# Fitting a nanobody to Elongin-B

An aspartate sits on a strand of Elongin-B, flanked in the site by phenylalanines and other nonpolar residues. What should a nanobody offer such a mixed surface?

The target, Elongin-B: MDVFLMIRRHKTTIFTDAKESTTVYELKRIVEGILKRPPEDQRLYKDDQLLDDGKTLGDSGFTNQTARPQAPATVGLAFRISDDAFEQLQVDPFSNPPELPDVMKPQDSGSTANEQSVQ

The starting nanobody: QVQLVESGGGLVQAGGSLRLSCTASGYISTILLMAWYRQAPGKERELVAAIFMFGSTAYADSVKGRFTISRDNTKNTVSLQMDSLKPEDTAVYYCNALILLPGSLESDDFWGQGTQVTVSS

The two are predicted to dock like this:
Amino acid sequence: MDVFLMIRRHKTTIFTDAKESTTVYELKRIVEGILKRPPEDQRLYKDDQLLDDGKTLGDSGFTNQTARPQAPATVGLAFRISDDAFEQLQVDPFSNPPELPDVMKPQDSGSTANEQSVQ
Amino acid sequence: QVQLVESGGGLVQAGGSLRLSCTASGYISTILLMAWYRQAPGKERELVAAIFMFGSTAYADSVKGRFTISRDNTKNTVSLQMDSLKPEDTAVYYCNALILLPGSLESDDFWGQGTQVTVSS
Repeated sequence: MDVFLMIRRHKTTIFTDAKESTTVYELKRIVEGILKRPPEDQRLYKDDQLLDDGKTLGDSGFTNQTARPQAPATVGLAFRISDDAFEQLQVDPFSNPPELPDVMKPQDSGSTANEQSVQ
Repeated sequence: QVQLVESGGGLVQAGGSLRLSCTASGYISTILLMAWYRQAPGKERELVAAIFMFGSTAYADSVKGRFTISRDNTKNTVSLQMDSLKPEDTAVYYCNALILLPGSLESDDFWGQGTQVTVSS
């Protein structure tokens, strides 16, 4: 089953598709290809919970029902900063939030004073 | 700096077709997501179609089966094939990309200036 993810760290957001059967370690290899940091320098999180390399995304709570293209699930990312320390998990608010597919979105005409996504 | 340039808009009769194209250029490490949005007068901007890094797509219900998004990663180009056009498809169409910037590893949204599509009955 397909899952759709936002992997987020500070101002970095990686949108990616994967499988429920994809392991957390395999997801770290995708991050490595894009951000050039090896899996041993990465921690991935669901909310505040550190994810286990050997578990699948499905076993880690990412399902086809909760990680959809219109509402991708967030995976937090932190990098190692020294031999014995990782940075604190921090995901910055979007400056300009991307508009994602949303089947529930005729929020109609109240677009006055929307300070973010239109500009 | 990053620039998105759209092309392919115009006037077309209902039932006709258009193909929009958008090319991203500048300081780009990775294009994570490319999308087309549209905005009709008096309406909010809405997502039309998106294509993810590994090729999965998403479409607004109003265009499913009629529009096809595709990307060419060698040219940093996204296209929208719009078939069976209806007057309600009339809007300004905007290219959008989520781009990972070199060096800083920041990702941010970039937008084109838009291209007008007008579908006459």

Numbering runs sequentially along each chain, without an antibody scheme. At the start, CDR2 meets that aspartate, the target's Asp17, while CDR1 and CDR3 touch the target from Lys11 to Phe15. Each mutation changes the binder and is compared with the working design, the best so far. All structures and outcomes here are computed predictions, not measurements.

## 1. L98F

Leu98 in CDR3 rests against the target's Phe15. What happens to predicted binding with L98F?

It improves, and the mutation is kept. The pose shifts, and Phe98 touches the target's Thr13 as well as Phe15. A broad aromatic ring probably covers this surface better.

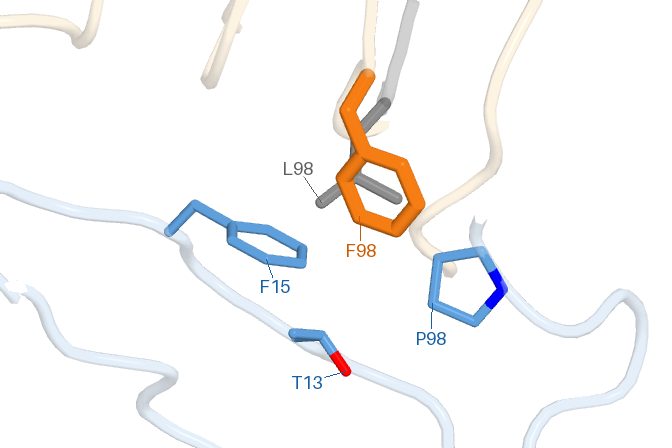
L98F beside the target's Thr13, Phe15 and Pro98, with the old side chain gray, the new one orange and target residues blue. Throughout, dashed lines are the polar contacts of just the one model drawn; the text counts only contacts that most of the models share.

## 2. L105V

Leu105 in CDR3 hydrogen-bonds through its backbone to the target's Thr12. Is L105V predicted to bind worse than the working design?

Yes, so leucine stays. Valine preserves the bond, leaving the loss unexplained by the contacts.

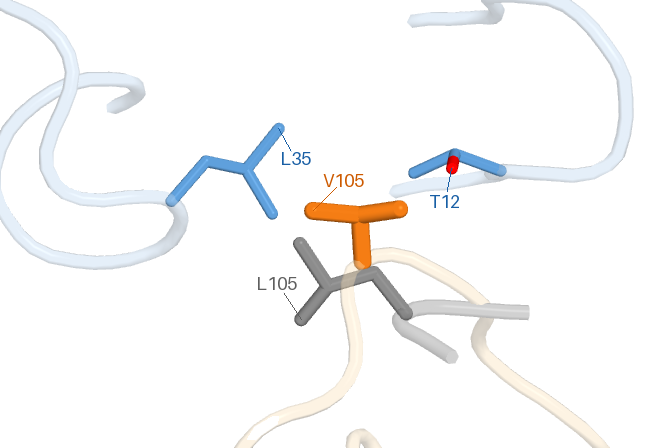
L105V with the target's Thr12 and Leu35.

## 3. F52W

Phe52 in CDR2 touches the target's Phe4, Asp17 and Pro69. True or false: F52W is predicted to outperform the working design.

True, and it is carried forward. Trp52 keeps those partners and adds the target's Thr16, although the binder's Phe98 leaves Thr13. The larger ring system seems to fill this space more completely.

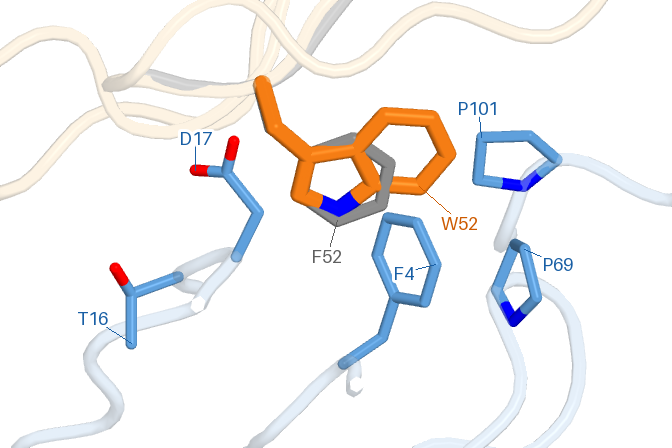
F52W among the target's Phe4, Thr16, Asp17 and Pro69.

## 4. F98M

The binder's Phe98 now lies against the target's Phe15 and Pro98. What is the likely effect of F98M?

A loss in predicted binding, so phenylalanine remains. Met98 touches the target's Phe15 and Pro101 in a shifted pose. New contacts form elsewhere, but the binder's Arg45 loses its salt bridge to Glu99, and Leu105 its bond to Thr12. A flexible chain may brace the interface less well than a ring.

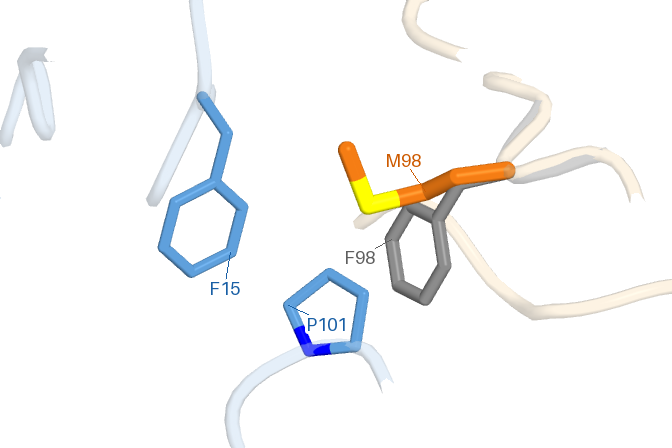
F98M near the target's Phe15 and Pro101, with the old binder laid onto the new pose.

## 5. W52L

The binder's Trp52 spans the target's Phe4, Thr16, Asp17 and Pro69. How does modelled binding respond to W52L?

It weakens, and tryptophan stays. The pose moves, and Leu52 reaches only the target's Phe15 and Thr16. Leucine is apparently too small to bridge the same surface.

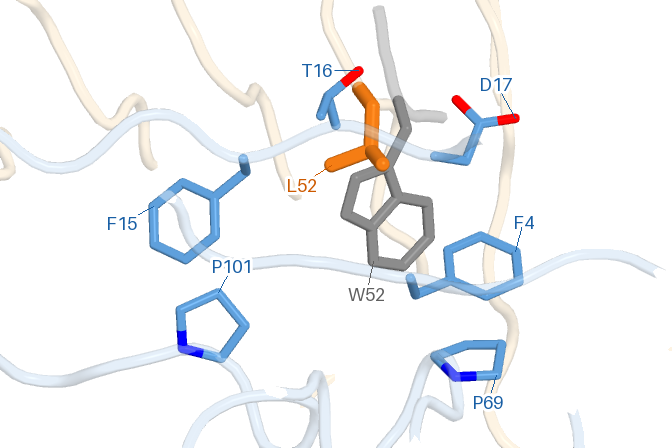
W52L with the target's Phe4, Phe15, Thr16, Asp17 and Pro69.

## 6. F54D

Phe54 in CDR2 touches the target's Asp17 and helical Ile30, and its backbone bonds to Asp17. Is F54D expected to bind worse?

Yes, far worse, and it is dropped. The model cannot place this variant reliably. Plausibly, the new carboxylate repels Asp17 while offering Ile30 no nonpolar cover.

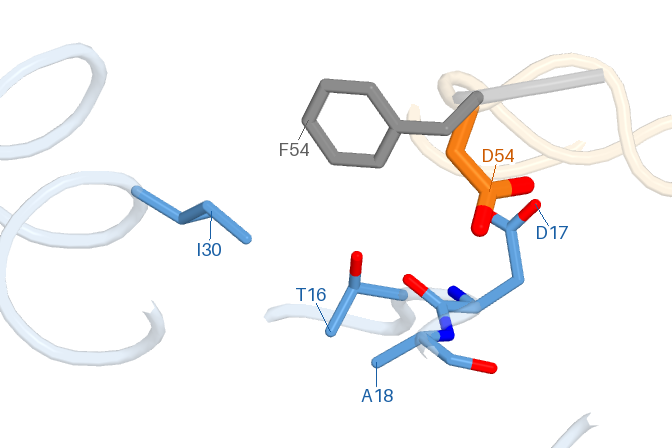
F54D laid onto the earlier pose, near the target's Asp17 and Ile30.

## 7. F98Y

The binder's Phe98 still contacts the target's Phe15 and Pro98. True or false: F98Y would beat the working design in predicted binding.

False: they roughly tie, and phenylalanine is retained. Tyr98 has the same partners, while the binder's Tyr37 gains contact with the target's Glu99. The ring seems to matter, with the hydroxyl adding little.

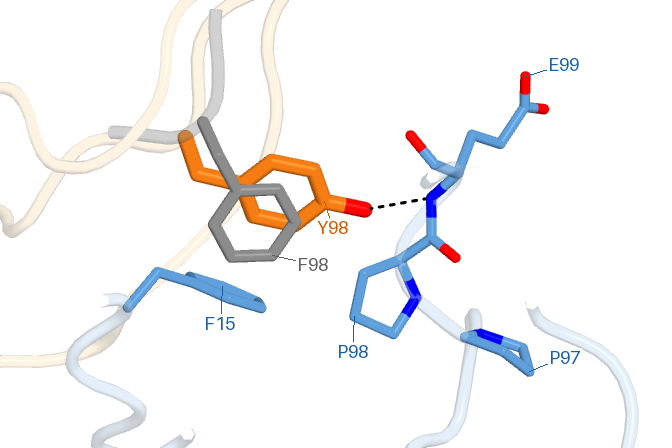
F98Y beside the target's Phe15, Pro98 and Glu99.

## 8. S56G

Ser56 in CDR2 touches the target's Phe4 and Asp17, bonding to Asp17 through both side chain and backbone. What is S56G likely to do?

Predicted binding gains, and glycine joins the working design. Only the backbone bond survives, so the contacts alone do not explain this. Perhaps glycine lets the loop turn around Asp17 with less strain.

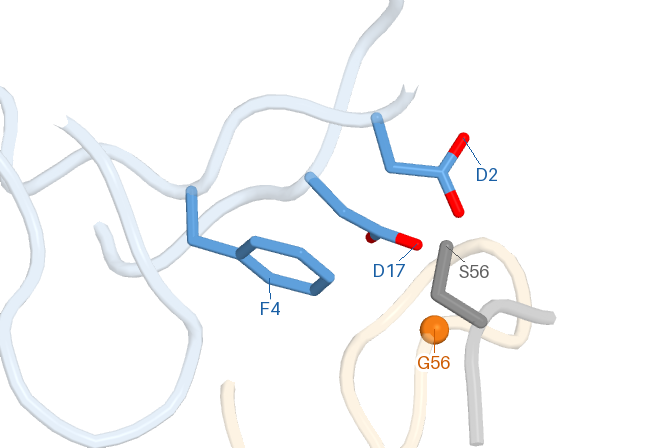
S56G near the target's Asp2, Phe4 and Asp17.

## 9. F54Q

The binder's Phe54 covers the target's Asp17 and Ile30. What happens to computed binding if we choose F54Q?

It gets weaker, so phenylalanine stays. Gln54 holds Asp17 but misses Ile30, and the binder's Gly55 loses its backbone bond to Asp17. Avoiding a negative charge is apparently not enough here.

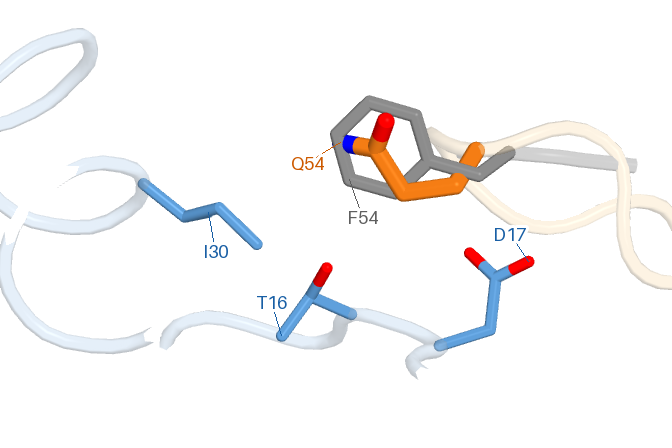
F54Q with the target's Thr16, Asp17 and Ile30.

## 10. L32N

Leu32 in CDR1 lies against the target's Ile14 and Phe15. Does L32N fall behind the working design in predicted binding?

It does, and is set aside. Asn32 keeps both contacts and even bonds to the backbone of Phe15. That bond probably fails to repay the cost of stripping water from an amide among nonpolar neighbours.

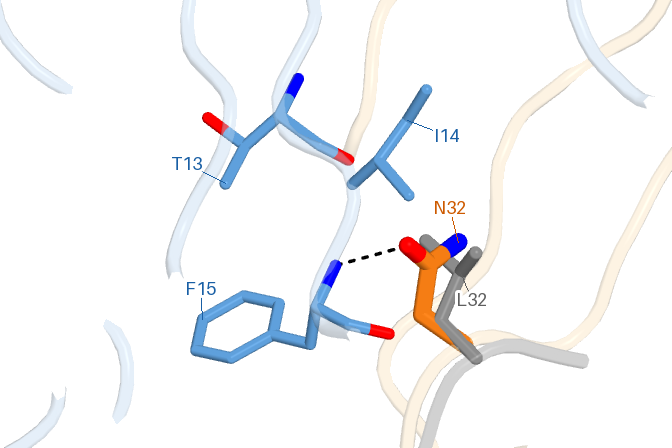
L32N beside the target's Ile14 and Phe15.

## 11. F54L

Return to the binder's Phe54, against the target's Asp17 and Ile30. True or false: F54L is predicted to bind better.

False, it underperforms and is discarded. Leu54 keeps its hold on Asp17 but, like glutamine, misses Ile30. The position seems to need the ring's reach as well as its nonpolar character.

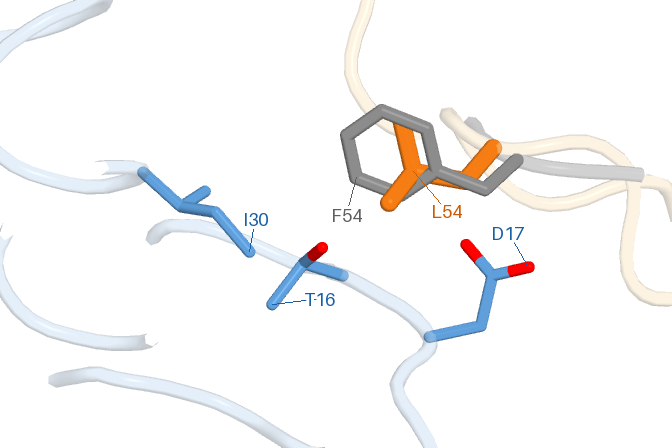
F54L near the target's Thr16, Asp17 and Ile30.

## 12. L33I

Leu33 in CDR1 contacts the target's Phe15. What effect should we expect from L33I?

A large gain in predicted binding, and it is adopted. Ile33 still touches Phe15, but the pose shifts: the binder's Leu47 meets the target's Pro101 and Asp102, and its Ala50 meets Pro101. The binder's Ser107 gives up contacts with Lys11 and Thr13. Branching nearer the backbone may reseat the nanobody against the target's proline-rich loop.

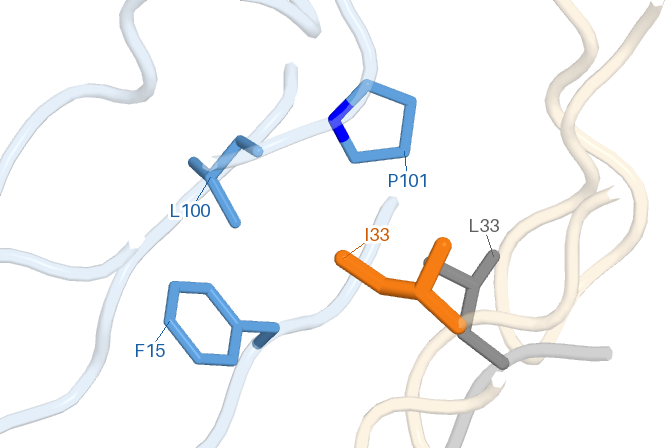
L33I with the target's Phe15, Leu100 and Pro101.

## 13. L32I

Next door, the binder's Leu32 touches the target's Ile14 and Phe15. What happens to predicted binding with L32I?

It falls sharply, so leucine remains. No dependable pose emerges, leaving no contacts to inspect. A branch at the beta carbon may crowd the target's strand here; the same swap can behave very differently one residue along.

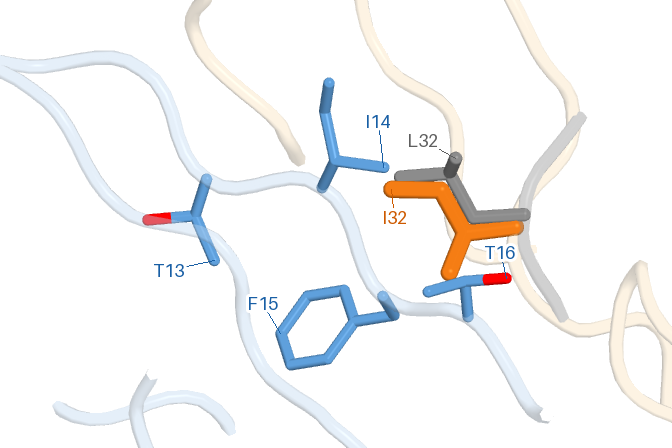
L32I laid onto the earlier pose, beside the target's Ile14 and Phe15.

## 14. L32M

Consider again the binder's Leu32, against the target's Ile14 and Phe15. Is L32M a weaker binder in the model?

No, it is about equivalent, and the working design stands. Met32 keeps both partners, though the binder's Ser107 loses its bond to the backbone of Thr13. Like leucine, methionine is nonpolar and unbranched at the beta carbon, which may be what counts.

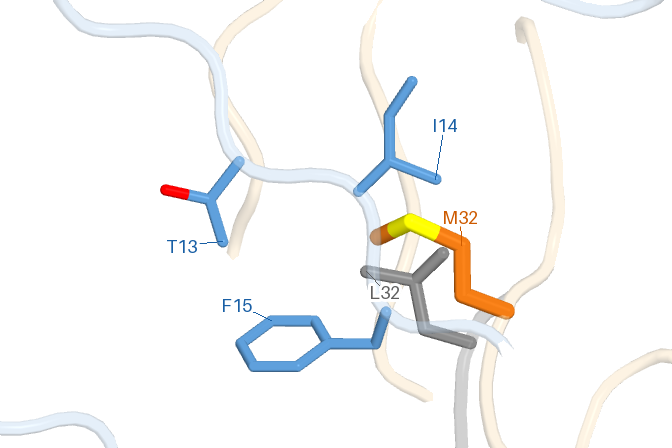
L32M with the target's Thr13, Ile14 and Phe15.

## 15. M53D

Met53 in CDR2 touches the target's Thr16 and helical Ile34, and its backbone bonds to Asp17. True or false: M53D would improve predicted binding.

False, it does far worse and is dropped. The model finds no trustworthy placement. As at position 54, the likely trouble is trading nonpolar packing for a negative charge near Asp17.

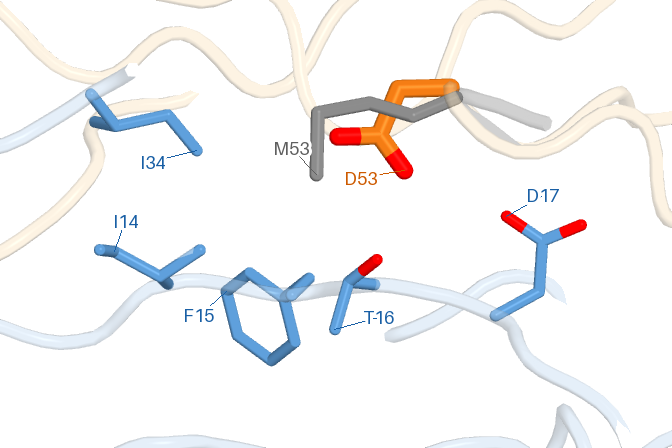
M53D laid onto the earlier pose, near the target's Thr16, Asp17 and Ile34.

## 16. F98S

The binder's Phe98 now nestles against the target's Phe15, Glu99 and Leu100. What is the likely result of F98S?

Predicted binding declines, and phenylalanine stays. Ser98 only grazes the target's Phe15 and Pro101. As the pose shifts, the binder's Leu47 and Ala50 leave Pro101, and Leu105 loses its bond to Thr12. The ring presumably supports these surrounding contacts.

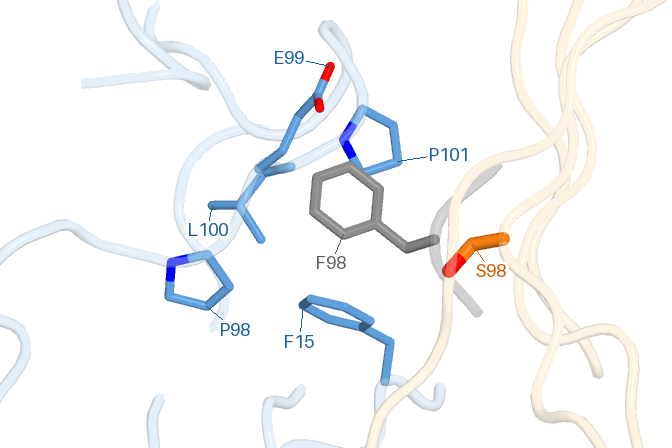
F98S among the target's Phe15, Glu99, Leu100 and Pro101.

## 17. L105W

The binder's Leu105 bonds to the target's Thr12 and now also touches Leu35. Where does L105W take modelled binding?

Downward, so leucine is kept. Trp105 retains both contacts, but the pose shifts, parting the binder's Leu47 from Asp102 and Ala50 from Pro101. Since valine also fared worse, leucine's intermediate size may fit best.

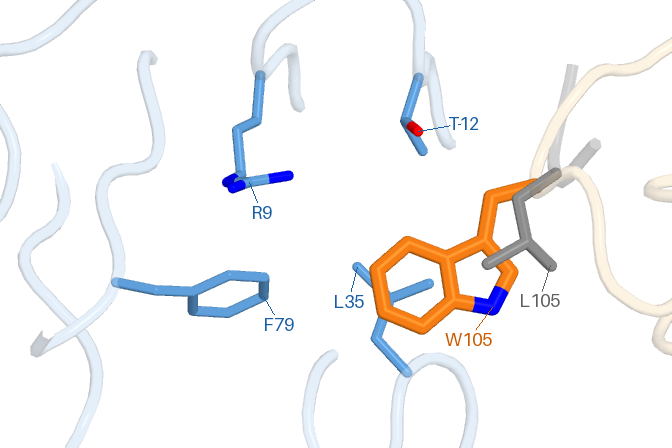
L105W with the target's Arg9, Thr12, Leu35 and Phe79.

## What Elongin-B asks of a binder

The best design carries L33I, F52W, S56G and L98F. It is predicted to bind far better than the start, with a confidently modelled interface.

Its sequence: QVQLVESGGGLVQAGGSLRLSCTASGYISTILIMAWYRQAPGKERELVAAIWMFGGTAYADSVKGRFTISRDNTKNTVSLQMDSLKPEDTAVYYCNAFILLPGSLESDDFWGQGTQVTVSS

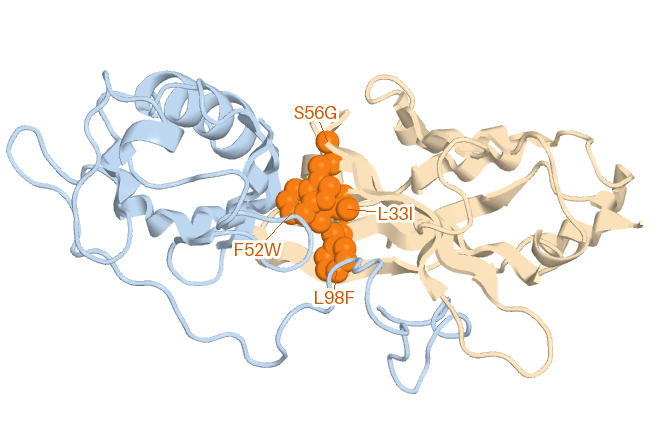
The final complex, with the target pale blue, the binder pale orange and side chains changed from the start as orange spheres.

The predictions favor nonpolar packing around the target's Phe15: leucine or methionine at binder position 32, isoleucine at 33, and phenylalanine or tyrosine at 98. They favor meeting the target's Asp17 with backbone hydrogen bonds from binder residues 53 to 56, ending in glycine. Around it, the binder's Trp52 spans Phe4 and Pro69, Met53 covers Ile34, and Phe54 reaches Ile30. At the edges, its Leu105 meets Thr12 and Leu35, while framework Leu47 lies along the target's Pro101 to Val103.

The predictions disfavor aspartate at binder positions 53 and 54, asparagine or isoleucine at 32, valine or tryptophan at 105, and giving up the rings at 52, 54 or 98. On this surface, fit appears to count for more than an extra side-chain hydrogen bond.